The starting design was a 122-residue nanobody modelled against the TetR-like C-terminal domain-containing protein of Mammaliicoccus lentus, lying across a largely helical face of it.

Target: MEIFSNEVIKKVIIHISENIEFYHAILNLDRTSKIEERITDMILSNINYLIGENNTVYGVPDDYYLRYVSGALMSMVKYWVHDENRVSIEELVQYIVTISTRGPLSILKQLIDSKK

Starting design: QVQLVESGGGSVQAGGSLRLSCAASGSIYPISAMGWYRQAPGKQRELVAAITVRGDTYYADFVKGRFTISRDNAKNTVYLQMNSLKPEDTAVYYCKALDLLDIDYGDFGSYWGQGTQVTVSS

A model of the two together, with the target as the first chain:
């Protein structure tokens, strides 16, 4: 089982896509909404389960860790909802999974190191 | 599971007002978001207005300033006050609700009412 449940993320993205005009109206790029919090909770539920009673993840307090992950996730989703040239659901899920599993700075370092 | 019942449609002359209501049953908690779409003959269904459980409101550009959406969370009911009606507003108006039912299973409820006719004569 992956740390991110690809099944739950995909279900959420499909649901948003099926209701795209409604979500375009209610998901605000500049503000957080209660619906946004519920969606974040659904996506992160597996992570919360794995953390369990621990109060840190690799030395990071769990509240900071979860806010980082949820903020990044929802920023990508909100951008996608408002993007005129939306990538496919599969591509979006893959982008989320790639950045989340490998780390944004590690990916950037690999890019720099691969230049010839 | 959630059922939506619209009321308040009918016929009015241009410049008149109507108030639509949509009551949601089958949930003991306030529904996460509710709103209205409309569909004129030969046209695609389009979003008119939406409101969240927190009271944030959103309006389509073509109706902003003439319509007001509101809700009563205790009754799980959403209202659309429609003022300064134009013949172009003639359509079937559909209530829509979104409910996030089960976080652990990724279970979502998206529900439509059966629609209520609004007719605006010149």
């Amino acid at each position: 089982m992956e740390i991110f449940s690809n099944e739950v993320i995909k279900k959420v993205i499909i649901h948003i896509s099926e209701n795209i005009e409604f979500y375009h109206a209610i998901l605000n790029l500049d503000r957080t909404s209660k619906i946004e919090e519920r969606i974040t909770d659904m996506i992160l539920s597996n992570i919360n389960y794995l953390i369990g009673e621990n109060n840190t993840v690799y030395g990071v307090p769990d509240d900071y860790y979860l806010r980082y992950v949820s903020g990044a996730l929802m920023s990508m989703v909100k951008y996608w909802v408002h993007d005129e040239n939306r990538v496919s659901i599969e591509e979006l899920v893959q982008y989320i999974v790639t950045i989340s599993t490998r780390g944004p700075l590690s990916i950037l370092k690999q890019l720099i190191d691969s230049k010839k | 599971q959630v059922q939506l019942v619209e009321s308040g449609g009918g016929s009015v002359q241009a410049g008149g007002s109507l108030r639509l209501s949509c009551a949601a049953s089958g949930s003991i908690y306030p529904i996460s978001a509710m709103g209205w779409y409309r569909q004129a003959p030969g046209k695609q269904r389009e979003l008119v207005a939406a409101i969240t459980v927190r009271g944030d409101t959103y309006y389509a550009d073509f109706v902003k300033g003439r319509f007001t959406i509101s809700r009563d969370n205790a009754k799980n009911t959403v209202y659309l006050q429609m003022n300064s009606l134009k013949p172009e507003d003639t359509a079937v108006y559909y209530c829509k609700a979104l409910d996030l039912l089960d976080i652990d299973y990724g279970d979502f409820g998206s529900y439509w009412g059966q629609g209520t006719q609004v007719t605006v004569s010149s």

Residues are numbered sequentially along each chain, with no antibody numbering scheme. The structures and every gain or loss in binding were computed, and none was checked by experiment.

The target's Phe22 was surrounded by the binder's Ala33, Tyr37, Ala50, Lys96 and Leu98. To one side, CDR2 covered the target's Ala25, Ile26 and Lys34. To the other, CDR3 reached the target's Val12, His15, Arg38 and Met42, while the binder's Lys96 and Ser110 hydrogen-bonded to the target's Asn19.

Round 1 tried A33H with R54L, and predicted binding was worse than for the starting design. In CDR1, Ala33 had rested on the target's Phe22, and in CDR2, Arg54 had hydrogen-bonded to the backbone of the target's Thr32. The variant had no reliable pose, so crowding by histidine and loss of that bond are only possible explanations. The starting design remained the best design so far.

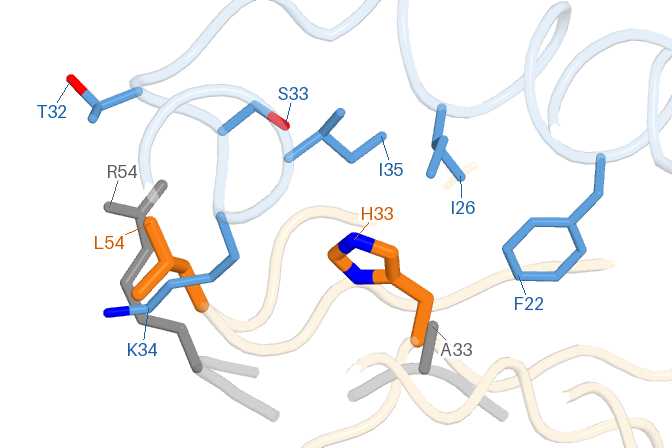
A33H and R54L near the target's Phe22, Thr32 and Lys34, with old side chains gray, new ones orange and target residues blue. Only one of the repeated predictions is pictured each time, with dashes for its possible hydrogen bonds; the text follows the consensus of the predictions, so the two can differ.

In round 2, Y58E with L100P was a predicted loss. The binder's Tyr58 had covered the target's Ala25 and Ile26, while Leu100 lay against the target's Arg38 and hydrogen-bonded to it through its backbone. Glutamate brings charge to a nonpolar patch and proline restricts the backbone, but without a dependable model neither could be singled out.

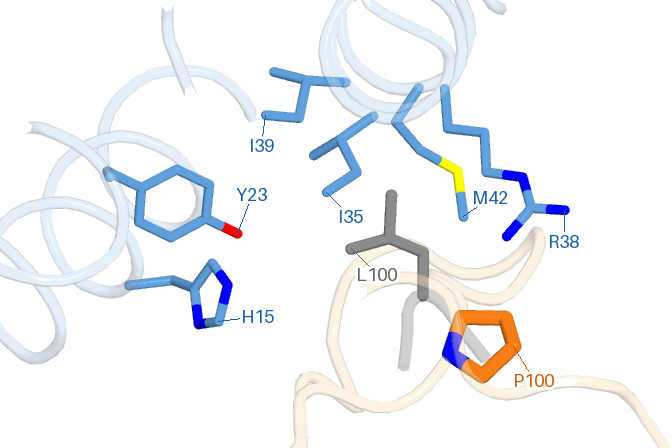
L100P beside the target's Ile35, Arg38 and Met42.

With L98W and I103W in round 3, computed binding went down. In CDR3, Leu98 had touched the target's Phe22 and Tyr23, and Ile103 its Met42. Two tryptophans may have been too bulky, although the variant could not be placed with confidence.

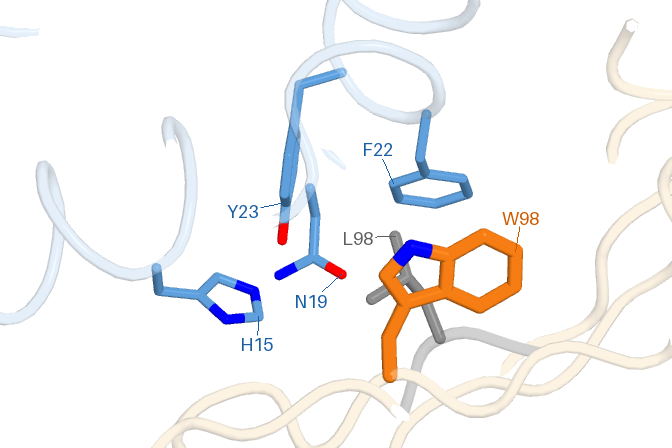
L98W beside the target's His15, Asn19, Phe22 and Tyr23.

Round 4 combined S32R, L98V, D102K and D107N, making a poorer predicted binder. The binder's Ser32 had touched the target's Ile35 and Leu98 its aromatic pair, whereas Asp102 only grazed the target's Met42 and Asp107 had no steady partner. No trustworthy pose emerged. The added positive charge may have suited the target's Lys34 and Arg38 poorly.

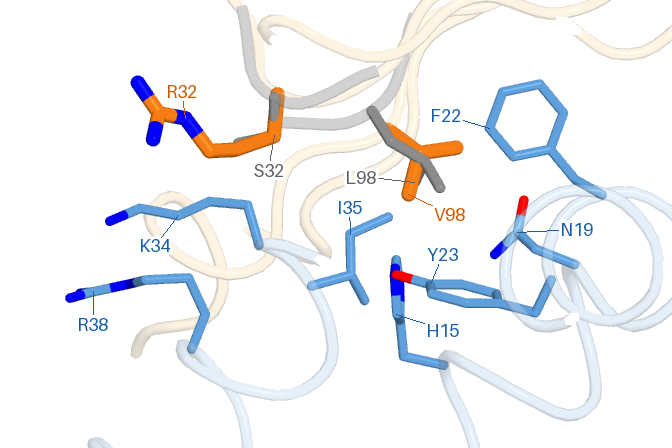
L98V and S32R near the target's Phe22, Tyr23, Ile35 and Arg38.

The round 5 variant, Y58S with D107G, was expected to bind about as well as the starting design. The binder's Ser58 kept contact with the target's Ala25 but gave up Ile26, and position 107 had no stable contact before or after. The tyrosine ring therefore seemed dispensable, but the mutations were not kept.

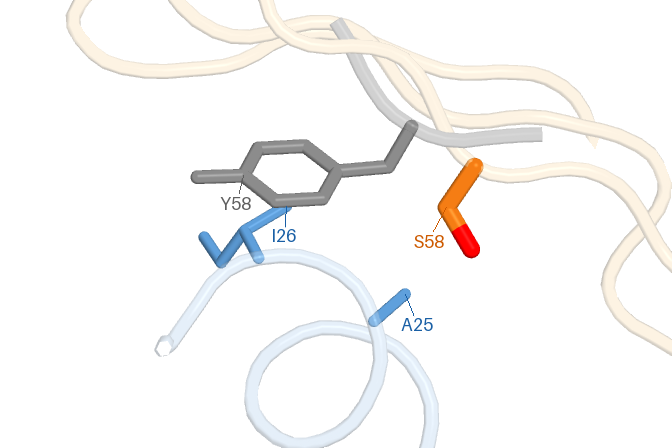
Y58S beside the target's Ala25 and Ile26.

Round 6, Y58L with L100N, was computed to be unfavorable, and its pose was unresolved. Asparagine replaced the binder's leucine against the target's Arg38, so nonpolar packing may have been lost there. The change over the target's Ala25 and Ile26 could equally have contributed.

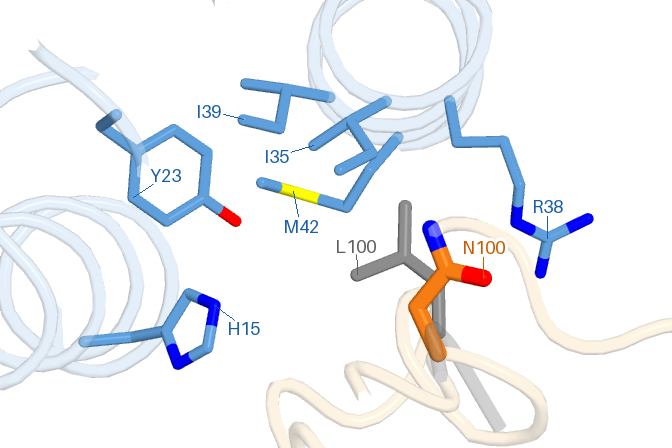
L100N among the target's Ile35, Arg38, Ile39 and Met42.

Round 7 introduced A50H and Y105W, which likely bound less well in the model. The binder's Ala50 had sat against the target's Phe22, while Tyr105 had no lasting contact. Histidine might have crowded the phenylalanine, but there was no convincing pose to show it.

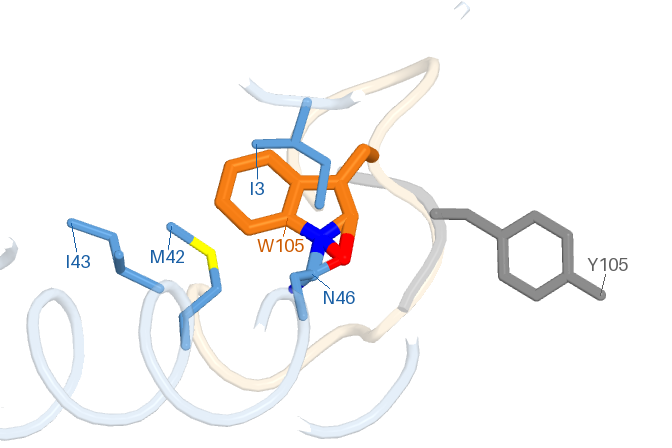
Y105W with the target's Ile3, Met42, Ile43 and Asn46.

In round 8, Y58L with G106S also came out as a predicted loss, with no settled pose. The binder's Gly106 had only brushed the target's Lys11 and Met42. Both Y58L variants had now fared badly, which cast suspicion on leucine over the target's Ala25 and Ile26, though each carried a second mutation.

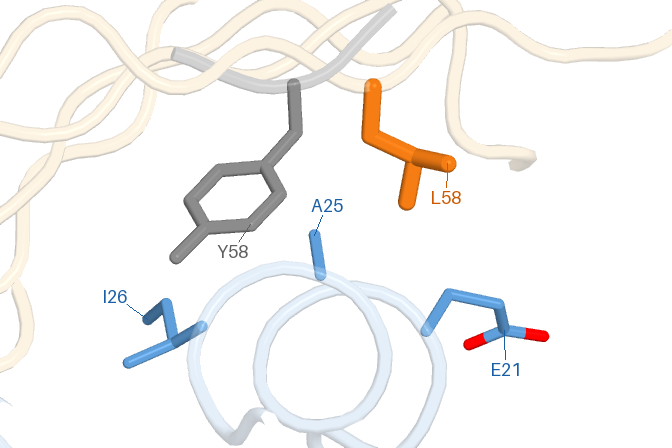
Y58L near the target's Glu21, Ala25 and Ile26.

Predicted binding fell in round 9 with L98R and S110V. Arginine put a charge where the binder's Leu98 had met the target's Phe22 and Tyr23, and valine removed the hydroxyl that had bonded to the target's Asn19. The pose was too uncertain to tell which mattered.

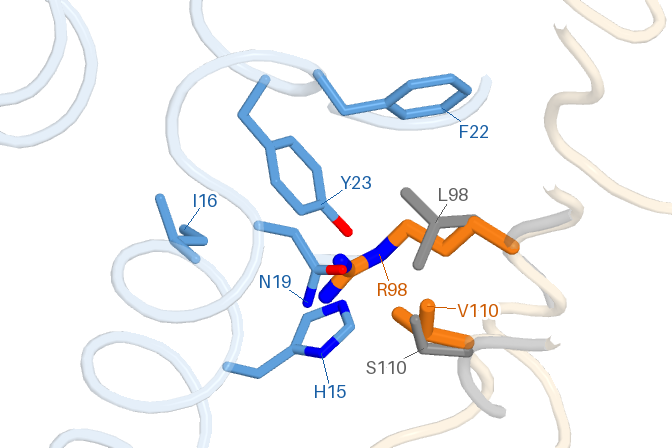
L98R and S110V, overlaid on the earlier design's pose, near the target's Asn19, Phe22 and Tyr23.

Round 10, S32D with D102Y, made a better predicted binder. The binder's position 32 traded its contact with the target's Ile35 for packing and a salt bridge with Arg38. Tyr102 lay against the target's Asp41, where the former aspartate had only grazed Met42. Both changes made electrostatic sense, one pairing opposite charges and the other removing a negative charge near an acidic residue. This became the best design so far.

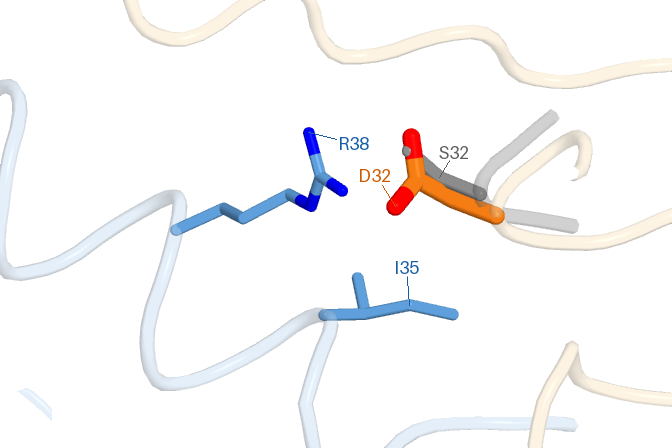
S32D beside the target's Ile35 and Arg38.

In round 11, the L100M and Y102G variant was expected to bind about the same as that design. The binder's Leu100 had touched the target's Ile35 and Arg38, whereas Met100 reached Tyr23, Arg38, Ile39 and Met42 but lacked the backbone hydrogen bond. Gly102 lost the target's Asp41. Elsewhere, the binder's Ile103 gained the target's His15, and Phe108 lost the target's Val12. Gains and losses may have cancelled, and neither mutation was retained.

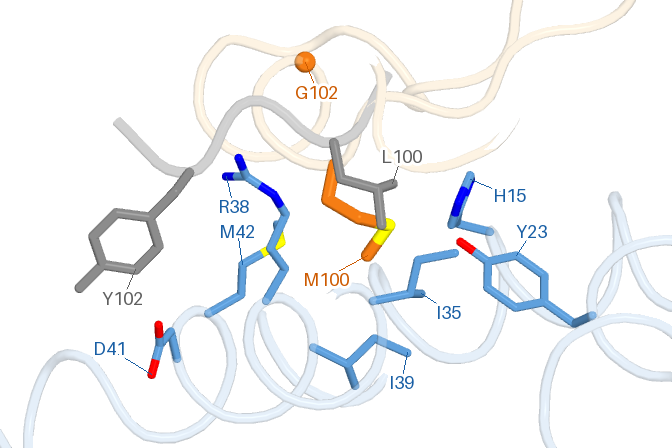
L100M and Y102G near the target's Tyr23, Arg38, Ile39, Asp41 and Met42.

Round 12 brought I31F, D32T, L101Y and Y102D, with an unfavorable computed effect. It removed the binder's salt bridge to the target's Arg38 and its tyrosine against the target's Asp41, while adding aromatics at two positions that had made little or no contact. Undoing the round 10 interactions was a plausible cause, but no firm pose supported it.

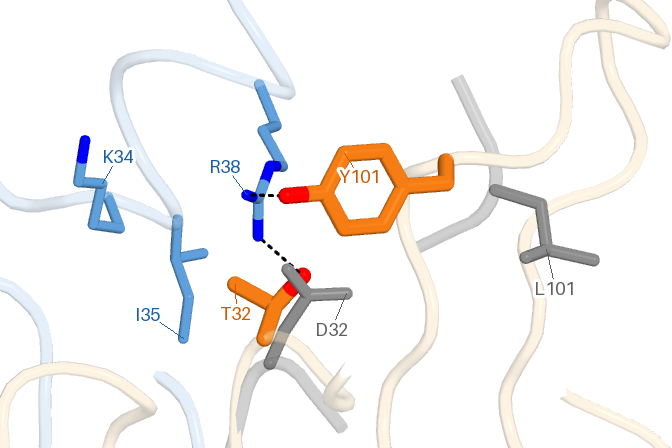
D32T and L101Y near the target's Lys34, Ile35 and Arg38.

With L98I and D104L in round 13, predicted binding was better than for the best design so far. The binder's Ile98 kept the target's Phe22 and Tyr23 and added His15 and Asn19. Asp104 had made no steady contact, but Leu104 lay on the target's Val8, Lys11 and Met42 and formed a backbone hydrogen bond to Lys11. The binder's Leu100 also gained the target's Met42, and Ile103 took over packing on the target's Val12 and His15 from Phe108. Wider nonpolar coverage by CDR3 probably helped, and both mutations were carried forward.

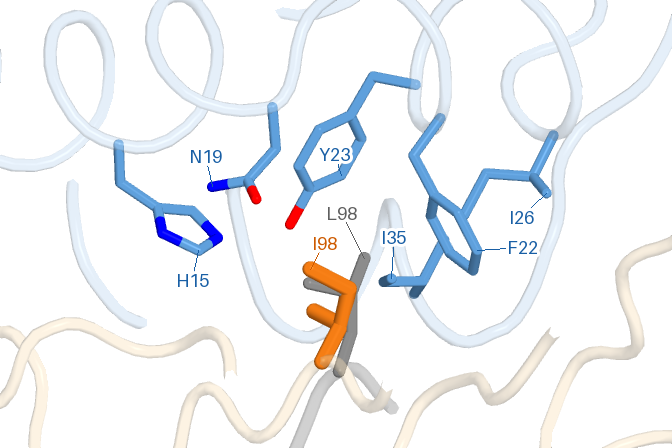
L98I among the target's His15, Asn19, Phe22 and Tyr23.

Round 14, A50Y with L101W, was a predicted loss. The binder's Tyr50 reached the target's Ile26 as well as Phe22, but the framework's Tyr37 and Leu47 both came off Phe22, and Ile98 lost the target's Tyr23. Trp101 skimmed the target's Arg38 just as leucine had. The large ring at 50 appeared to displace its neighbors, and the variant was dropped.

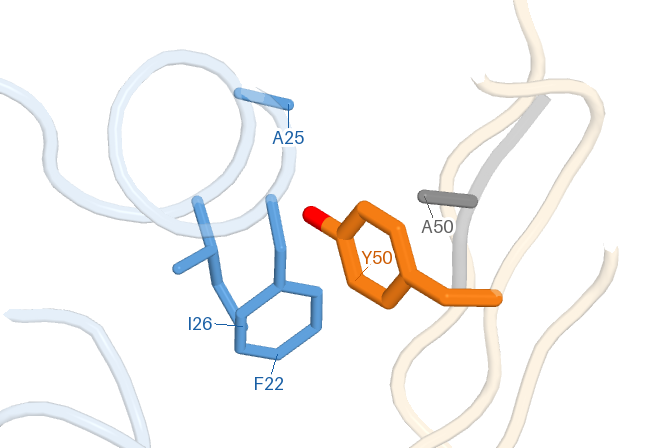
A50Y beside the target's Phe22, Ala25 and Ile26.

Computed binding rose sharply in round 15 with R54D and S110A. The binder's Arg54 had by then been lying against the target's Lys34, and Asp54 kept that contact while adding a hydrogen bond to the lysine's backbone. Ala110 gave up the hydrogen bond to the target's Asn19, only brushing it and His15. Relief of repulsion between two positive residues was the likeliest reason, though the mutations were never separated. Both were kept.

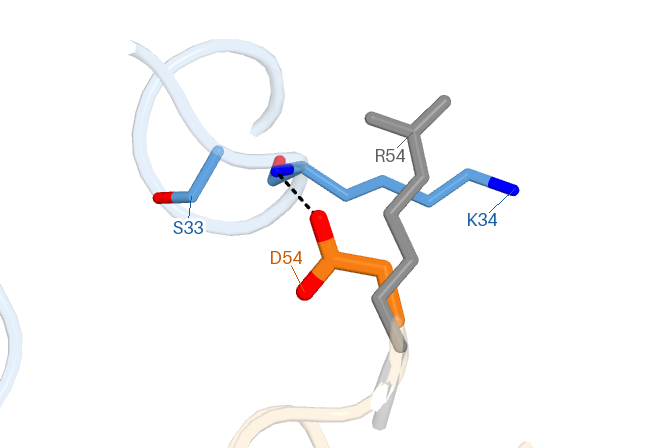
R54D beside the target's Ser33 and Lys34.

Round 16 combined G55R, T57P, I103L and F108P, which made a better predicted binder than the best design so far. The binder's position 55 still had no stable contact, and 57 still only grazed the target's Arg31. Leu103 covered the target's Val12, His15 and Met42 as isoleucine had, while Pro108 lost the backbone hydrogen bond to His15. These contacts did not explain the gain. All four mutations were retained.

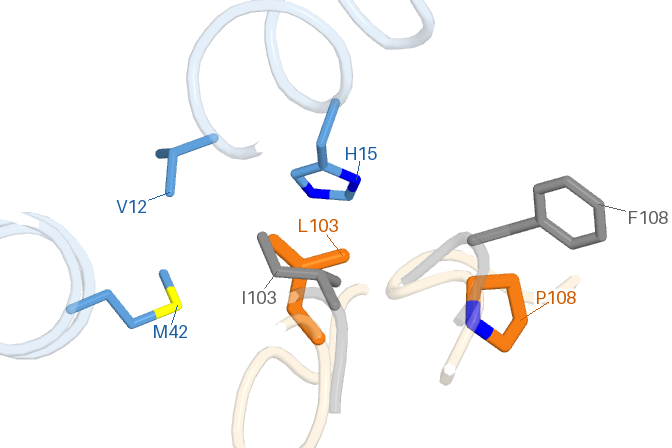
I103L and F108P near the target's Val12, His15 and Met42.

That variant was the best overall, with a confidently modelled interface and far better predicted binding than the start. It carried S32D, R54D, G55R, T57P, L98I, D102Y, I103L, D104L, F108P and S110A.

Final design: QVQLVESGGGSVQAGGSLRLSCAASGSIYPIDAMGWYRQAPGKQRELVAAITVDRDPYYADFVKGRFTISRDNAKNTVYLQMNSLKPEDTAVYYCKAIDLLYLLYGDPGAYWGQGTQVTVSS

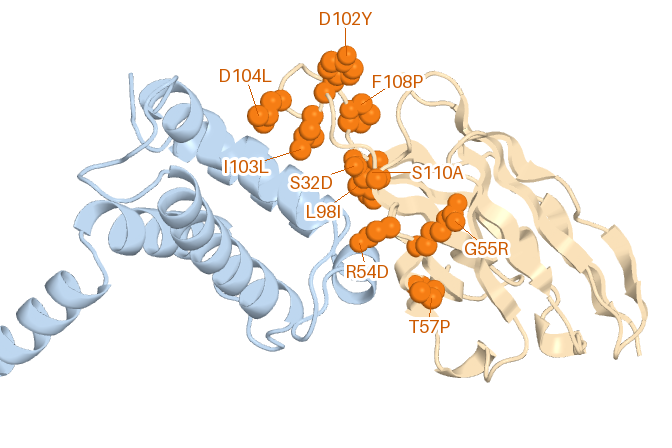
The final complex, with the target pale blue, the binder pale orange and side chains that differ from the start as orange spheres.

For this target, the predictions favor a close enclosure of its Phe22, formed by the binder's small Ala33 and Ala50, framework Tyr37 and Leu47, and Ile98, with Lys96 bonding to the target's Asn19. They favor medium-sized aliphatic side chains at binder positions 100, 103 and 104, covering the target's Val8, Val12, His15, Ile35 and Met42. They also favor aspartates facing the target's basic residues: the binder's Asp32 paired with Arg38, Asp54 lay against Lys34, and the unmutated Asp56 paired with Arg31. The binder's ring at 58 and hydroxyl at 110 appeared optional.

The predictions argue against bulky side chains at binder positions 33, 50 and 98, positive charge at 32, 54 or 98, and proline or asparagine at 100. Every round changed several residues, so these preferences are inferences from combinations, least certain where the variant had no reliable pose.